Fitting a nanobody to the active-site face of a bacterial thioredoxin-like protein

A tryptophan sits directly before the first cysteine of the pair that marks the active site of thioredoxin-like proteins, and it gives this surface its character: a broad aromatic side chain beside a reactive loop. The target is a thioredoxin domain-containing protein from bacteria, and the binder is a nanobody, a single antibody domain that reaches its partner mostly through three loops, CDR1, CDR2 and CDR3. Every structure and every binding outcome below is computed, not measured in a laboratory.

Target sequence: MLIQKNLKCLFILLGLLLTAGCAKKAPLAPGDLAPDFRLNTIDNKRFYLNEHAGKVVMLNFWAPWCSVCKTEMVHLEKIYTKYKNNGFVLAGINTEEQDVDGAKVIAQEYRLTYPVLTDSKTRTVKLYGVEVLPHTVLIDRKQKVRFIHSGFKESDIRIITEEIELLLKEEK

Starting nanobody sequence: QVQLVESGGGLVQAEGSLRLSCLVSGDINGGFPMGWYRQAPGKQREFVARINFYGSITYADSVRGRFTISKDNSKKTLYLQMGSLQPEDTAVYYCRLKGSDTYWGQGTQVTVSS

A model of the two together, with the target as the first chain:
Amino acid sequence: MLIQKNLKCLFILLGLLLTAGCAKKAPLAPGDLAPDFRLNTIDNKRFYLNEHAGKVVMLNFWAPWCSVCKTEMVHLEKIYTKYKNNGFVLAGINTEEQDVDGAKVIAQEYRLTYPVLTDSKTRTVKLYGVEVLPHTVLIDRKQKVRFIHSGFKESDIRIITEEIELLLKEEK
Amino acid sequence: QVQLVESGGGLVQAEGSLRLSCLVSGDINGGFPMGWYRQAPGKQREFVARINFYGSITYADSVRGRFTISKDNSKKTLYLQMGSLQPEDTAVYYCRLKGSDTYWGQGTQVTVSS
Repeated sequence: MLIQKNLKCLFILLGLLLTAGCAKKAPLAPGDLAPDFRLNTIDNKRFYLNEHAGKVVMLNFWAPWCSVCKTEMVHLEKIYTKYKNNGFVLAGINTEEQDVDGAKVIAQEYRLTYPVLTDSKTRTVKLYGVEVLPHTVLIDRKQKVRFIHSGFKESDIRIITEEIELLLKEEK
Repeated sequence: QVQLVESGGGLVQAEGSLRLSCLVSGDINGGFPMGWYRQAPGKQREFVARINFYGSITYADSVRGRFTISKDNSKKTLYLQMGSLQPEDTAVYYCRLKGSDTYWGQGTQVTVSS
């Protein structure tokens, strides 16, 4: 039993070492260049991630049916209002392509002032490796992923706020 | 507090159909995989089907082609449509949500008579 486990680990380790330098399907990690994308806002304006280089960017993945996502939105609007004039961008990414109208209703109900985008064919969800909603990615001024938060707890707000302030203090 | 409540079990003839439902109550993160498991008398609980938030599905080989898992996110409900039922499908069926903690329903009995 131990010998079989060691043989499996040896094969896995050898295979990973031999192919890791050529393989590119590693999960998105802090320090990686943020994958670029282009999406439309629910008001039919374009949002291109790469046009926000030099700014700190928060991506928040959500869905109209996600009650915890909507609880989070109250806090996200406060964060956006606090930092938007200091080089901070927030994009709320609706993951339900077939329910843009639901996203519009919720954005109005929660009085969101940050851009709300809709993903296309789960492309951005897959590109960012999103497995749980809500999902938050903080991107620095050099377009590098710095912090990733999966799910939401109220205690996360203080942590995320500290992370935003850290990134805003960094040089352009 | 998260609760999972199954319904729709019962007695059905072989080759018959049943639809199980699992209602989720409480505040949860929305992206966790959900699924169905079953436990026949004297056997270990076994995997039946799983679905993630954007619709990626996995079936156990024993049910593929006969069972269909689906969800309605607006109703917070997971479904299992069971067709071509056989006596070997007799079990207590459990709904599962796998997050940071694991949540199980109370189970619903499915009995398939020959």

Residues are numbered sequentially along each chain, not by an antibody scheme. On the target, the site combines Trp65, Cys66, Ser67 and Val68 with a loop running from Val130 to Pro134, a patch around Thr122, Val125 and Lys126, and a stretch from Ser150 to Lys153. It offers greasy surface, exposed backbone and a few charges: Glu131 is negative, while Lys24, Lys126 and Lys153 are positive. In the starting model, the binder's Phe53 in CDR2 lies against Trp65, Thr95, Val130, Glu131 and Leu133. Its neighbor Tyr54 covers Thr122, Val125 and Lys126, Phe32 in CDR1 rests on Val132, and the framework residue Asn73 touches Trp65. Each step below changes the best design so far, called the incumbent.

The first step makes two changes in CDR1, N29Y + P33S. Predicted binding is improved, and the pair becomes the new incumbent. Asn29 only grazes the target's Val68 and Leu133, and Tyr29 makes equally light contact with Ser67 and Val68. Pro33 has no lasting contact, whereas Ser33 brushes Glu131 and Val132. The larger differences lie elsewhere: the binder's Arg50 forms a salt bridge with Glu131, Asn52 packs against that same glutamate, and Ser100 settles on Gly151, while Phe32 lets go of Val132. The new pairing of opposite charges probably helps, but the two changes cannot be credited separately.

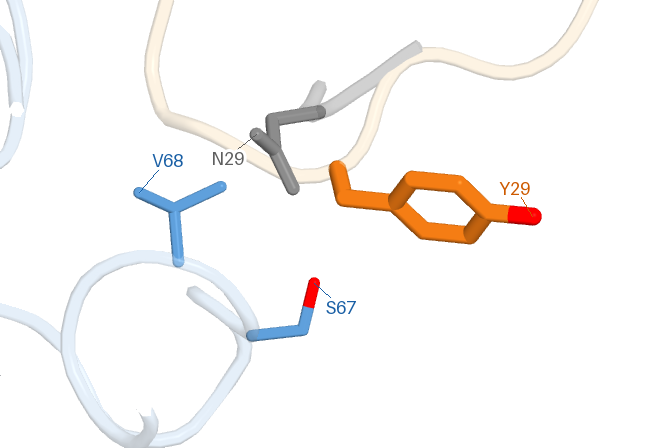
N29Y in close-up, with the old side chain in gray, the new one in orange, and the target's Ser67 and Val68 in blue. The close-ups each come from a single predicted structure, whose polar contacts are dashed; only those that persist from model to model count as bonds in the text.

The next step is G30Y, also in CDR1. Predicted affinity decreases sharply, so the incumbent stays. Gly30 lies lightly against Trp65, Cys66, Val68 and Leu133 of the target. With Tyr30 the model finds no pose it can trust, so the new contacts are unknown. A likely reason is size: glycine has no side chain, and tyrosine brings a large one into a place already close to four target residues.

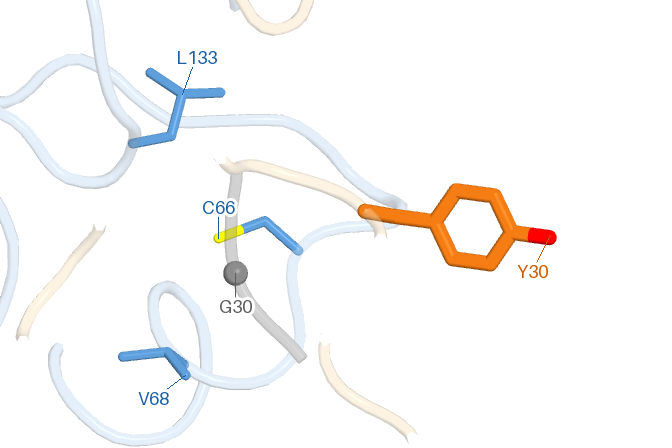
G30Y in close-up, beside the target's Cys66, Val68 and Leu133.

Two changes in CDR2 follow, N52L + Y54R. The variant is expected to be a much weaker binder, and the incumbent is kept. Asn52 hydrogen-bonds to Glu131 and packs on it, and Tyr54 covers Thr122, Val125 and Lys126. Neither replacement is placed with confidence. Leucine cannot offer a polar side chain to Glu131, and arginine brings positive charge toward Lys126, so either change could plausibly hurt; the step does not show which one does.

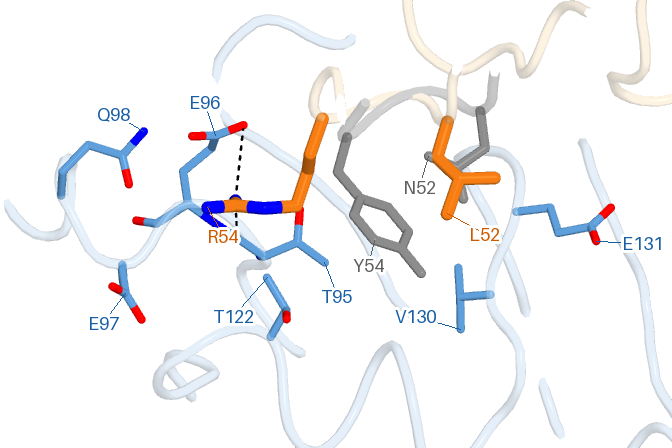
N52L + Y54R in close-up, with the target's Thr122, Val130 and Glu131 among the residues drawn.

F53L is a single change at the middle of CDR2. It brings a large predicted loss, and Phe53 remains. In the incumbent this phenylalanine touches Trp65, Thr95, Val130, Glu131, Val132 and Leu133, a wide spread for one side chain. Leucine is also greasy, but it is smaller and has no aromatic ring, and the model gives no dependable pose for it. Greasiness alone seems not to be enough here.

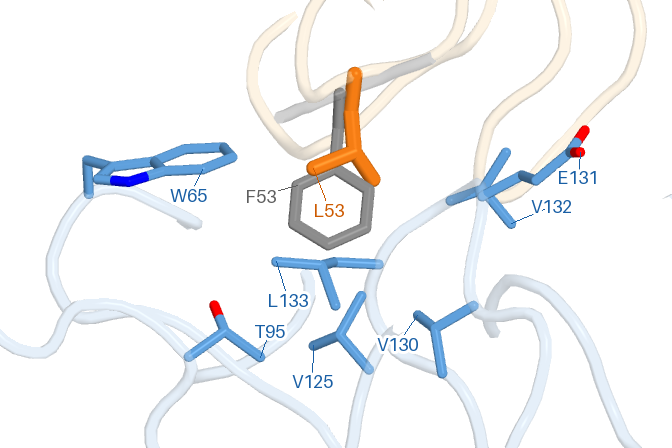
F53L in close-up, surrounded by the target's Trp65, Val130, Val132 and Leu133.

At the neighboring position, the step is N52T. The variant underperforms the incumbent in silico, and Asn52 is retained. Thr52 still packs on the target's Glu131 but no longer hydrogen-bonds to it. Elsewhere, Tyr54 gains a side-chain hydrogen bond to the backbone of Val130, and Phe53 loses Thr95. With one polar contact gone and another gained, the contacts do not fully explain the drop.

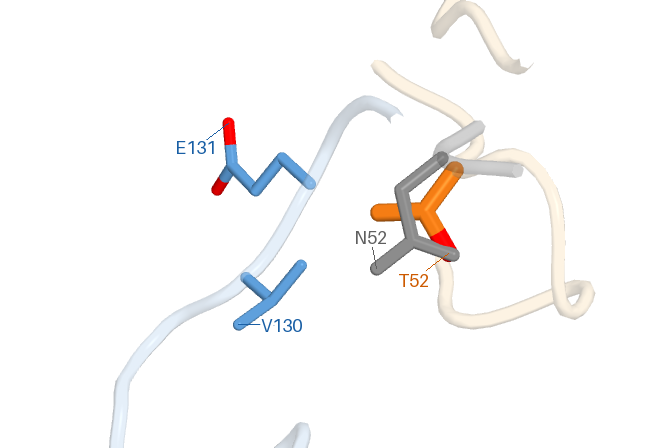
N52T in close-up, next to the target's Val130 and Glu131.

CDR1 is changed at two places at once with Y29L + S33Y. Predicted binding is reduced, and neither change is carried forward. Close by, the contacts look fuller: the backbone of residue 29 now hydrogen-bonds with the backbone of Ser67 and Val68, and Tyr33 packs on Glu131 and Val132, which Ser33 only brushed. Farther away, Phe53 loses Thr95, Ser100 loses Gly151, and the binder's Asp101 loses its salt bridge with Lys153. Losing that charge pair may outweigh the local gains, though the two changes cannot be separated.

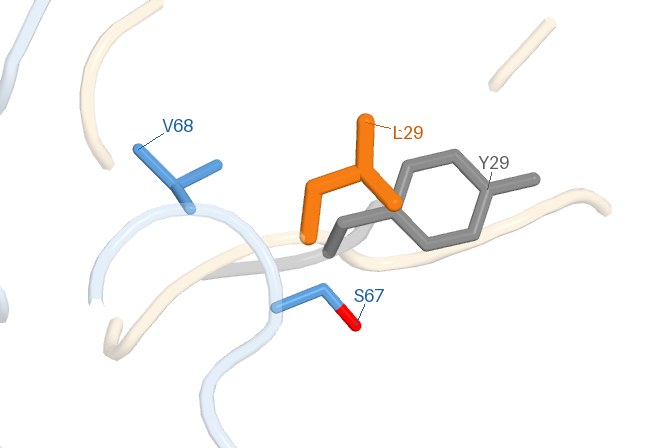
Y29L in close-up, facing the target's Ser67 and Val68.

The following step joins CDR1 and CDR2 with G31E + F53M. The combination is predicted to bind far more weakly, and the incumbent holds. The backbone of Gly31 hydrogen-bonds with the backbone of Leu133, while Phe53 keeps its broad contact from Trp65 to Leu133. For the variant, no pose is reliable. Methionine is greasy and flexible but lacks the flat ring of phenylalanine, which may matter; the share owed to Glu31 stays open.

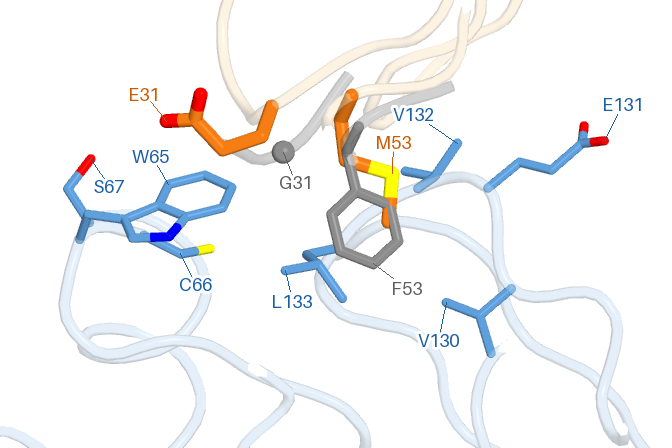
G31E + F53M in close-up, with the target's Trp65, Glu131 and Leu133 among the residues drawn.

F53K + S100Q pairs CDR2 with CDR3. Predicted affinity falls by a wide margin, and both original residues stay. Ser100 packs on the target's Gly151 and its side chain hydrogen-bonds to the backbone of Phe152; Phe53 holds the greasy contacts already described. The model is unsure where either new side chain goes. A charged lysine is a poor chemical match for the valines, leucine and tryptophan around position 53, but this pairing says nothing certain about Gln100 by itself.

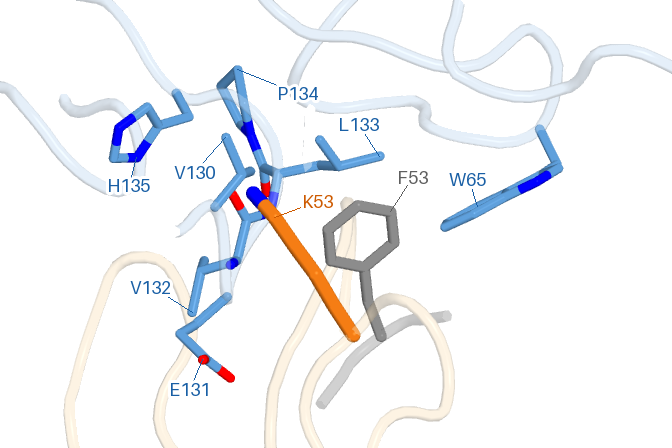
F53K in close-up, near the target's Trp65, Val130, Val132 and Leu133.

Next comes F53N, alone. The variant is expected to be a much weaker binder than the incumbent, which remains in place. Asparagine is smaller than phenylalanine, polar and not aromatic, so it has little to offer the target's Trp65, Val130, Val132 and Leu133. Its own contacts cannot be read, because the predicted pose is not dependable.

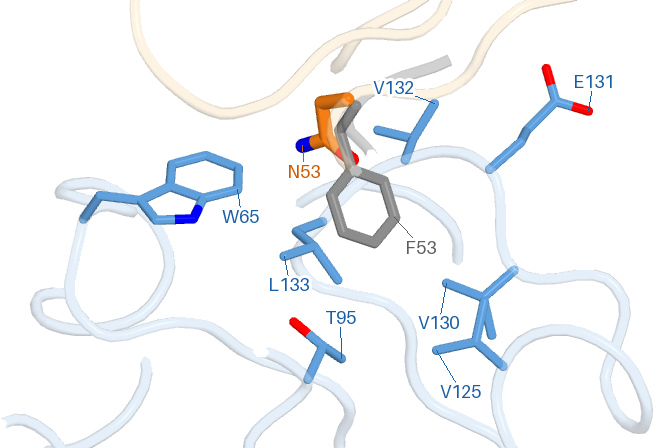
F53N in close-up, among the target's Trp65, Val130, Val132 and Leu133.

In CDR1, the step is G31S + F32H. It underperforms in silico, and the incumbent is unchanged. Gly31 loses its backbone hydrogen bond with Leu133, and Ser31 merely skims Val132 and Leu133. Phe32, which had slight contact with Glu131, gives way to a histidine with slight contact to Val132. Elsewhere, Phe53 reaches Val125 and Asn73 touches Trp65, but Arg50 loses its salt bridge with Glu131, Asn52 leaves that residue, and Ser100 leaves Gly151. The broken charge pair is a plausible part of the cost, whichever change causes it.

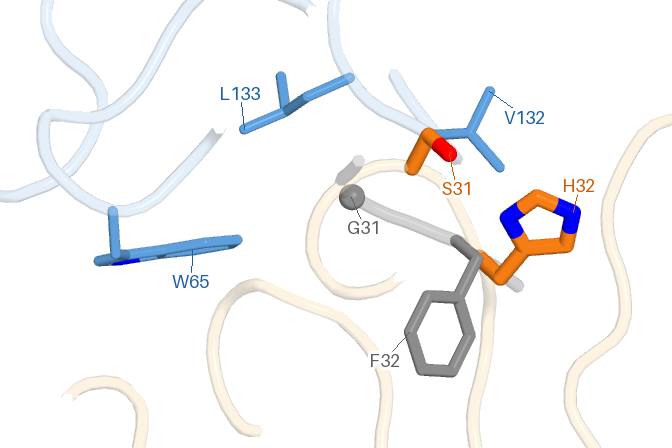
G31S + F32H in close-up, by the target's Trp65, Val132 and Leu133.

G30F + F53D changes one residue in CDR1 and one in CDR2. The result is a large predicted loss, and neither is kept. Gly30 sits close to Trp65, Cys66, Val68 and Leu133, and Phe53 covers much of the same greasy region. The variant has no trustworthy pose. Bulk at position 30 and negative charge at position 53, close to the target's own Glu131, are both reasonable suspects, and the step cannot choose between them.

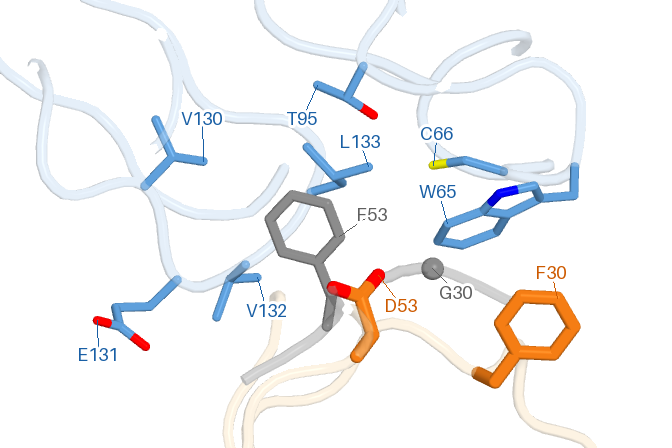
G30F + F53D in close-up, with the target's Trp65, Cys66, Glu131 and Leu133 among the residues drawn.

Position 29 is changed again with Y29D. This variant outperforms the incumbent in silico and replaces it. Where Tyr29 only skimmed Ser67 and Val68, the side chain of Asp29 hydrogen-bonds to the backbone of both and packs on them. In addition, the binder's framework residue Asp61 forms a salt bridge with Lys24, and Ser100 reaches Phe152. The likely benefit is that a short, polar side chain suits exposed backbone better than a large ring that finds little to rest on.

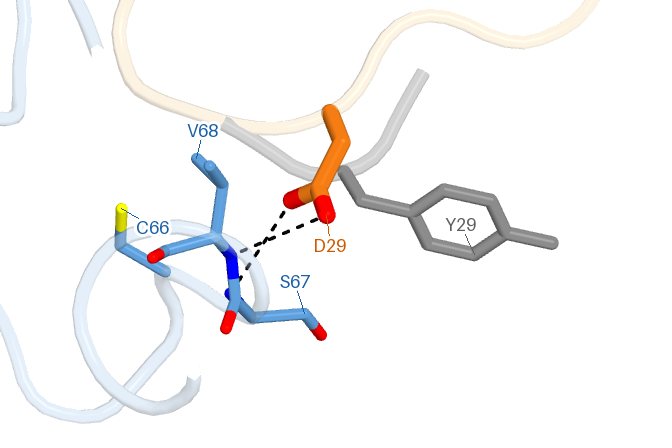
Y29D in close-up, facing the target's Cys66, Ser67 and Val68.

With Asp29 in place, the step is F53I + Y54T, both in CDR2. Predicted binding is greatly reduced, and the incumbent stands. Phe53 now also has a backbone hydrogen bond with the backbone of Glu131, besides its wide side-chain contact, and Tyr54 still covers Thr122, Val125 and Lys126. Both replacements remove an aromatic ring, which may leave this part of the target poorly covered. No confident arrangement emerges, and the two losses cannot be weighed apart.

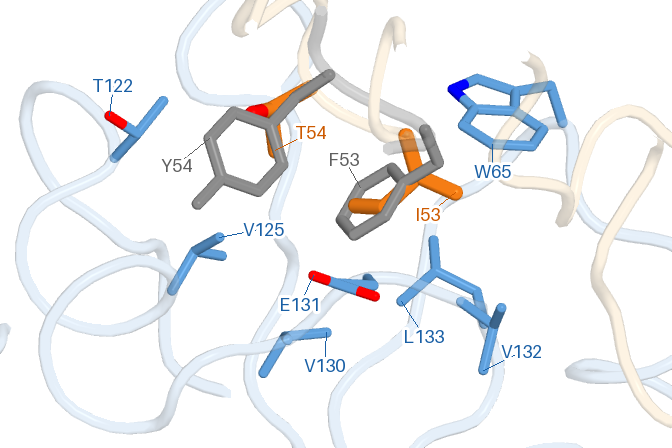
F53I + Y54T in close-up, with the target's Trp65, Thr122, Val125 and Leu133 among the residues drawn.

G31I is a single change in CDR1. Predicted affinity decreases by a large amount, and Gly31 is kept. This glycine contributes through its backbone, which hydrogen-bonds with the backbone of Leu133. Isoleucine could in principle make the same bond, but it adds a bulky side chain that probably does not fit here. The model offers no reliable view of the altered loop.

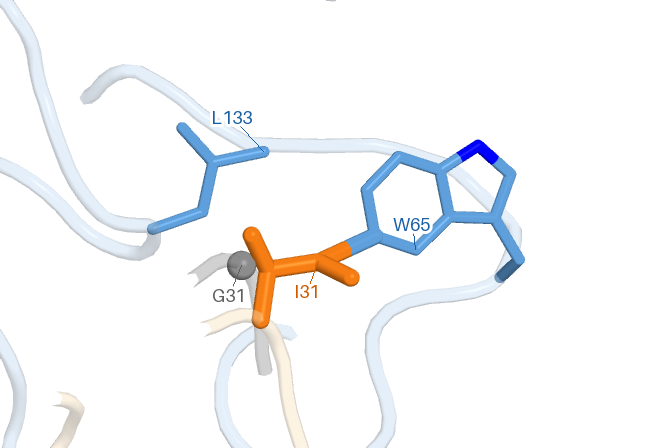
G31I in close-up, beside the target's Trp65 and Leu133.

Two CDR3 residues change together in K98W + S100G. The variant is expected to bind far more weakly, so it is set aside. Lys98 packs on Val132, and Ser100 packs on Gly151 and Phe152 while its side chain hydrogen-bonds to the backbone of Phe152. Glycine has no side chain with which to make that bond, a likely part of the problem. The effect of Trp98 cannot be separated from it, and neither residue is placed with confidence.

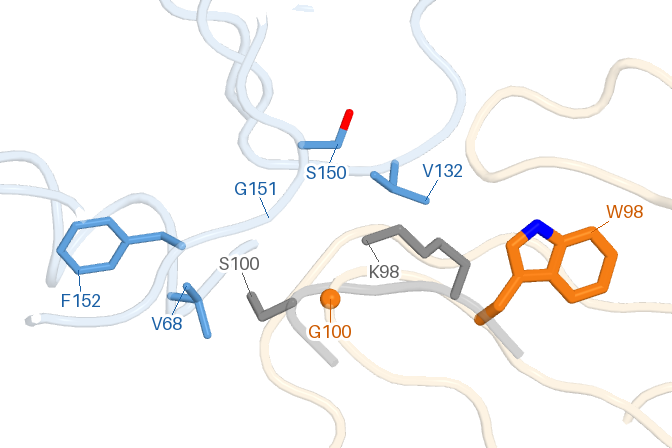
K98W + S100G in close-up, near the target's Val132, Gly151 and Phe152.

D101Q also falls in CDR3. It gives a predicted loss, and Asp101 stays. The aspartate's salt bridge with the target's Lys153 disappears, and Gln101 finds no lasting contact. Phe53 also loses its backbone bond with Glu131, Lys98 leaves Val132, and Ser100 leaves Phe152. The simplest inference is charge: glutamine is polar but neutral, so it cannot replace aspartate opposite a lysine.

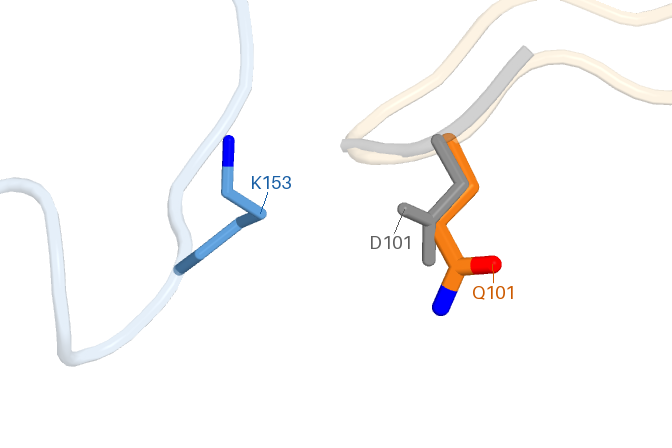
D101Q in close-up, opposite the target's Lys153.

S100Q is now made alone. Predicted binding is improved, and Gln100 joins the incumbent. Ser100 packed on Gly151 and Phe152 and bonded to the backbone of Phe152. The side chain of Gln100 hydrogen-bonds to the backbone of both Leu133 and Phe152, and it packs on Val68 and Gly151. Tyr54 gains a side-chain bond to the backbone of Val130, while Asn52 loses its contacts with Glu131 and Phe53 loses Thr95. The longer polar side chain probably pays off by reaching two stretches of backbone instead of one.

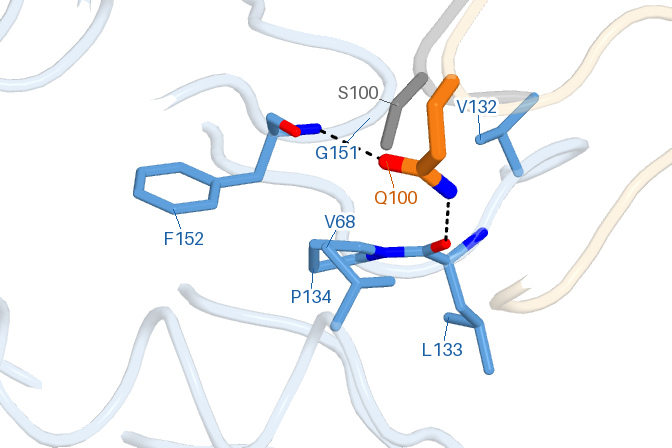
S100Q in close-up, among the target's Val68, Leu133, Gly151 and Phe152.

In CDR1 again, the step is G30A. It causes a large predicted loss, and Gly30 remains. Here the pose can be read: Ala30 packs on Val68, but Asp29 beside it loses its side-chain hydrogen bonds to the backbone of Ser67 and Val68, along with its packing on Val68. It keeps only a backbone bond with Ser67. Even a small added side chain seems to disturb the neighboring contacts.

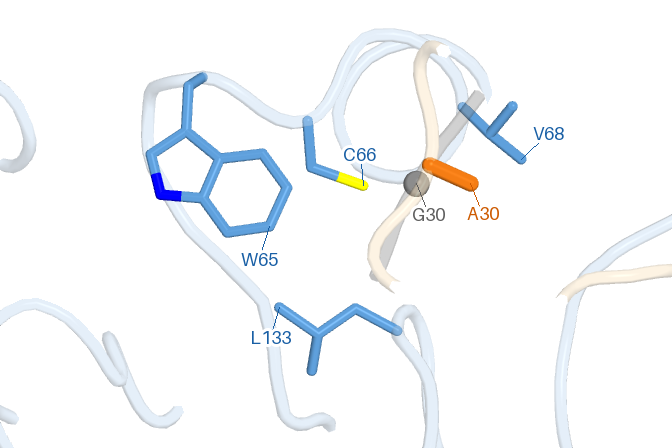
G30A in close-up, by the target's Trp65, Cys66, Val68 and Leu133.

The best design overall is therefore the one carrying Asp29, Ser33 and Gln100 in place of the starting Asn29, Pro33 and Ser100. It is predicted to bind far better than the starting nanobody, and its modelled interface is confident.

Final nanobody sequence: QVQLVESGGGLVQAEGSLRLSCLVSGDIDGGFSMGWYRQAPGKQREFVARINFYGSITYADSVRGRFTISKDNSKKTLYLQMGSLQPEDTAVYYCRLKGQDTYWGQGTQVTVSS

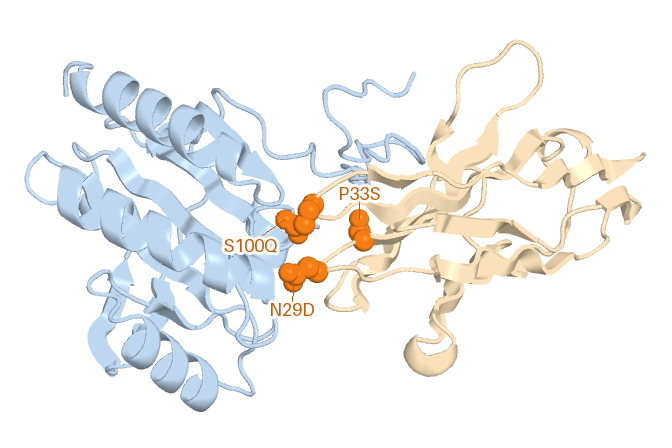
The whole final complex, with the target in pale blue, the binder in pale orange, and the side chains that differ from the start as orange spheres.

What does this target want from a binder? The predictions favor a phenylalanine at position 53 above all, set against Trp65, Val130, Glu131, Val132 and Leu133. Leucine and asparagine each fail there alone by a wide margin, and methionine, lysine, aspartate and isoleucine fail in combinations, so both a greasy character and an aromatic ring appear to matter. Tyr54 beside it covers Thr122, Val125 and Lys126; it was changed only alongside other residues, so its own weight is less certain.

In CDR1, the predictions favor glycine at positions 30 and 31. Alanine at 30 and isoleucine at 31 are each costly alone, and the larger or polar residues tried there in other steps fare no better. Next to them, position 29 suits a short, polar side chain that can hydrogen-bond to the backbone of Ser67 and Val68, as aspartate does. Ser33 hydrogen-bonds to Glu131 in the final model, but it arrived together with another change, so its separate value is unproven.

In CDR3, position 100 favors a side chain long and polar enough to bond with the backbone of Leu133 and Phe152. Charges should be matched: Asp101 with Lys153, Arg50 with Glu131, and Asp61 with Lys24, although only the first of these was tested by changing the residue itself. Asn52 deserves a more careful reading, since threonine there is predicted to be worse, yet the final design does without Asn52's contacts to Glu131. The main things to avoid, as far as these predictions go, are losing the ring at 53, adding side chains at 30 or 31, and giving up the negative charge that faces Lys153.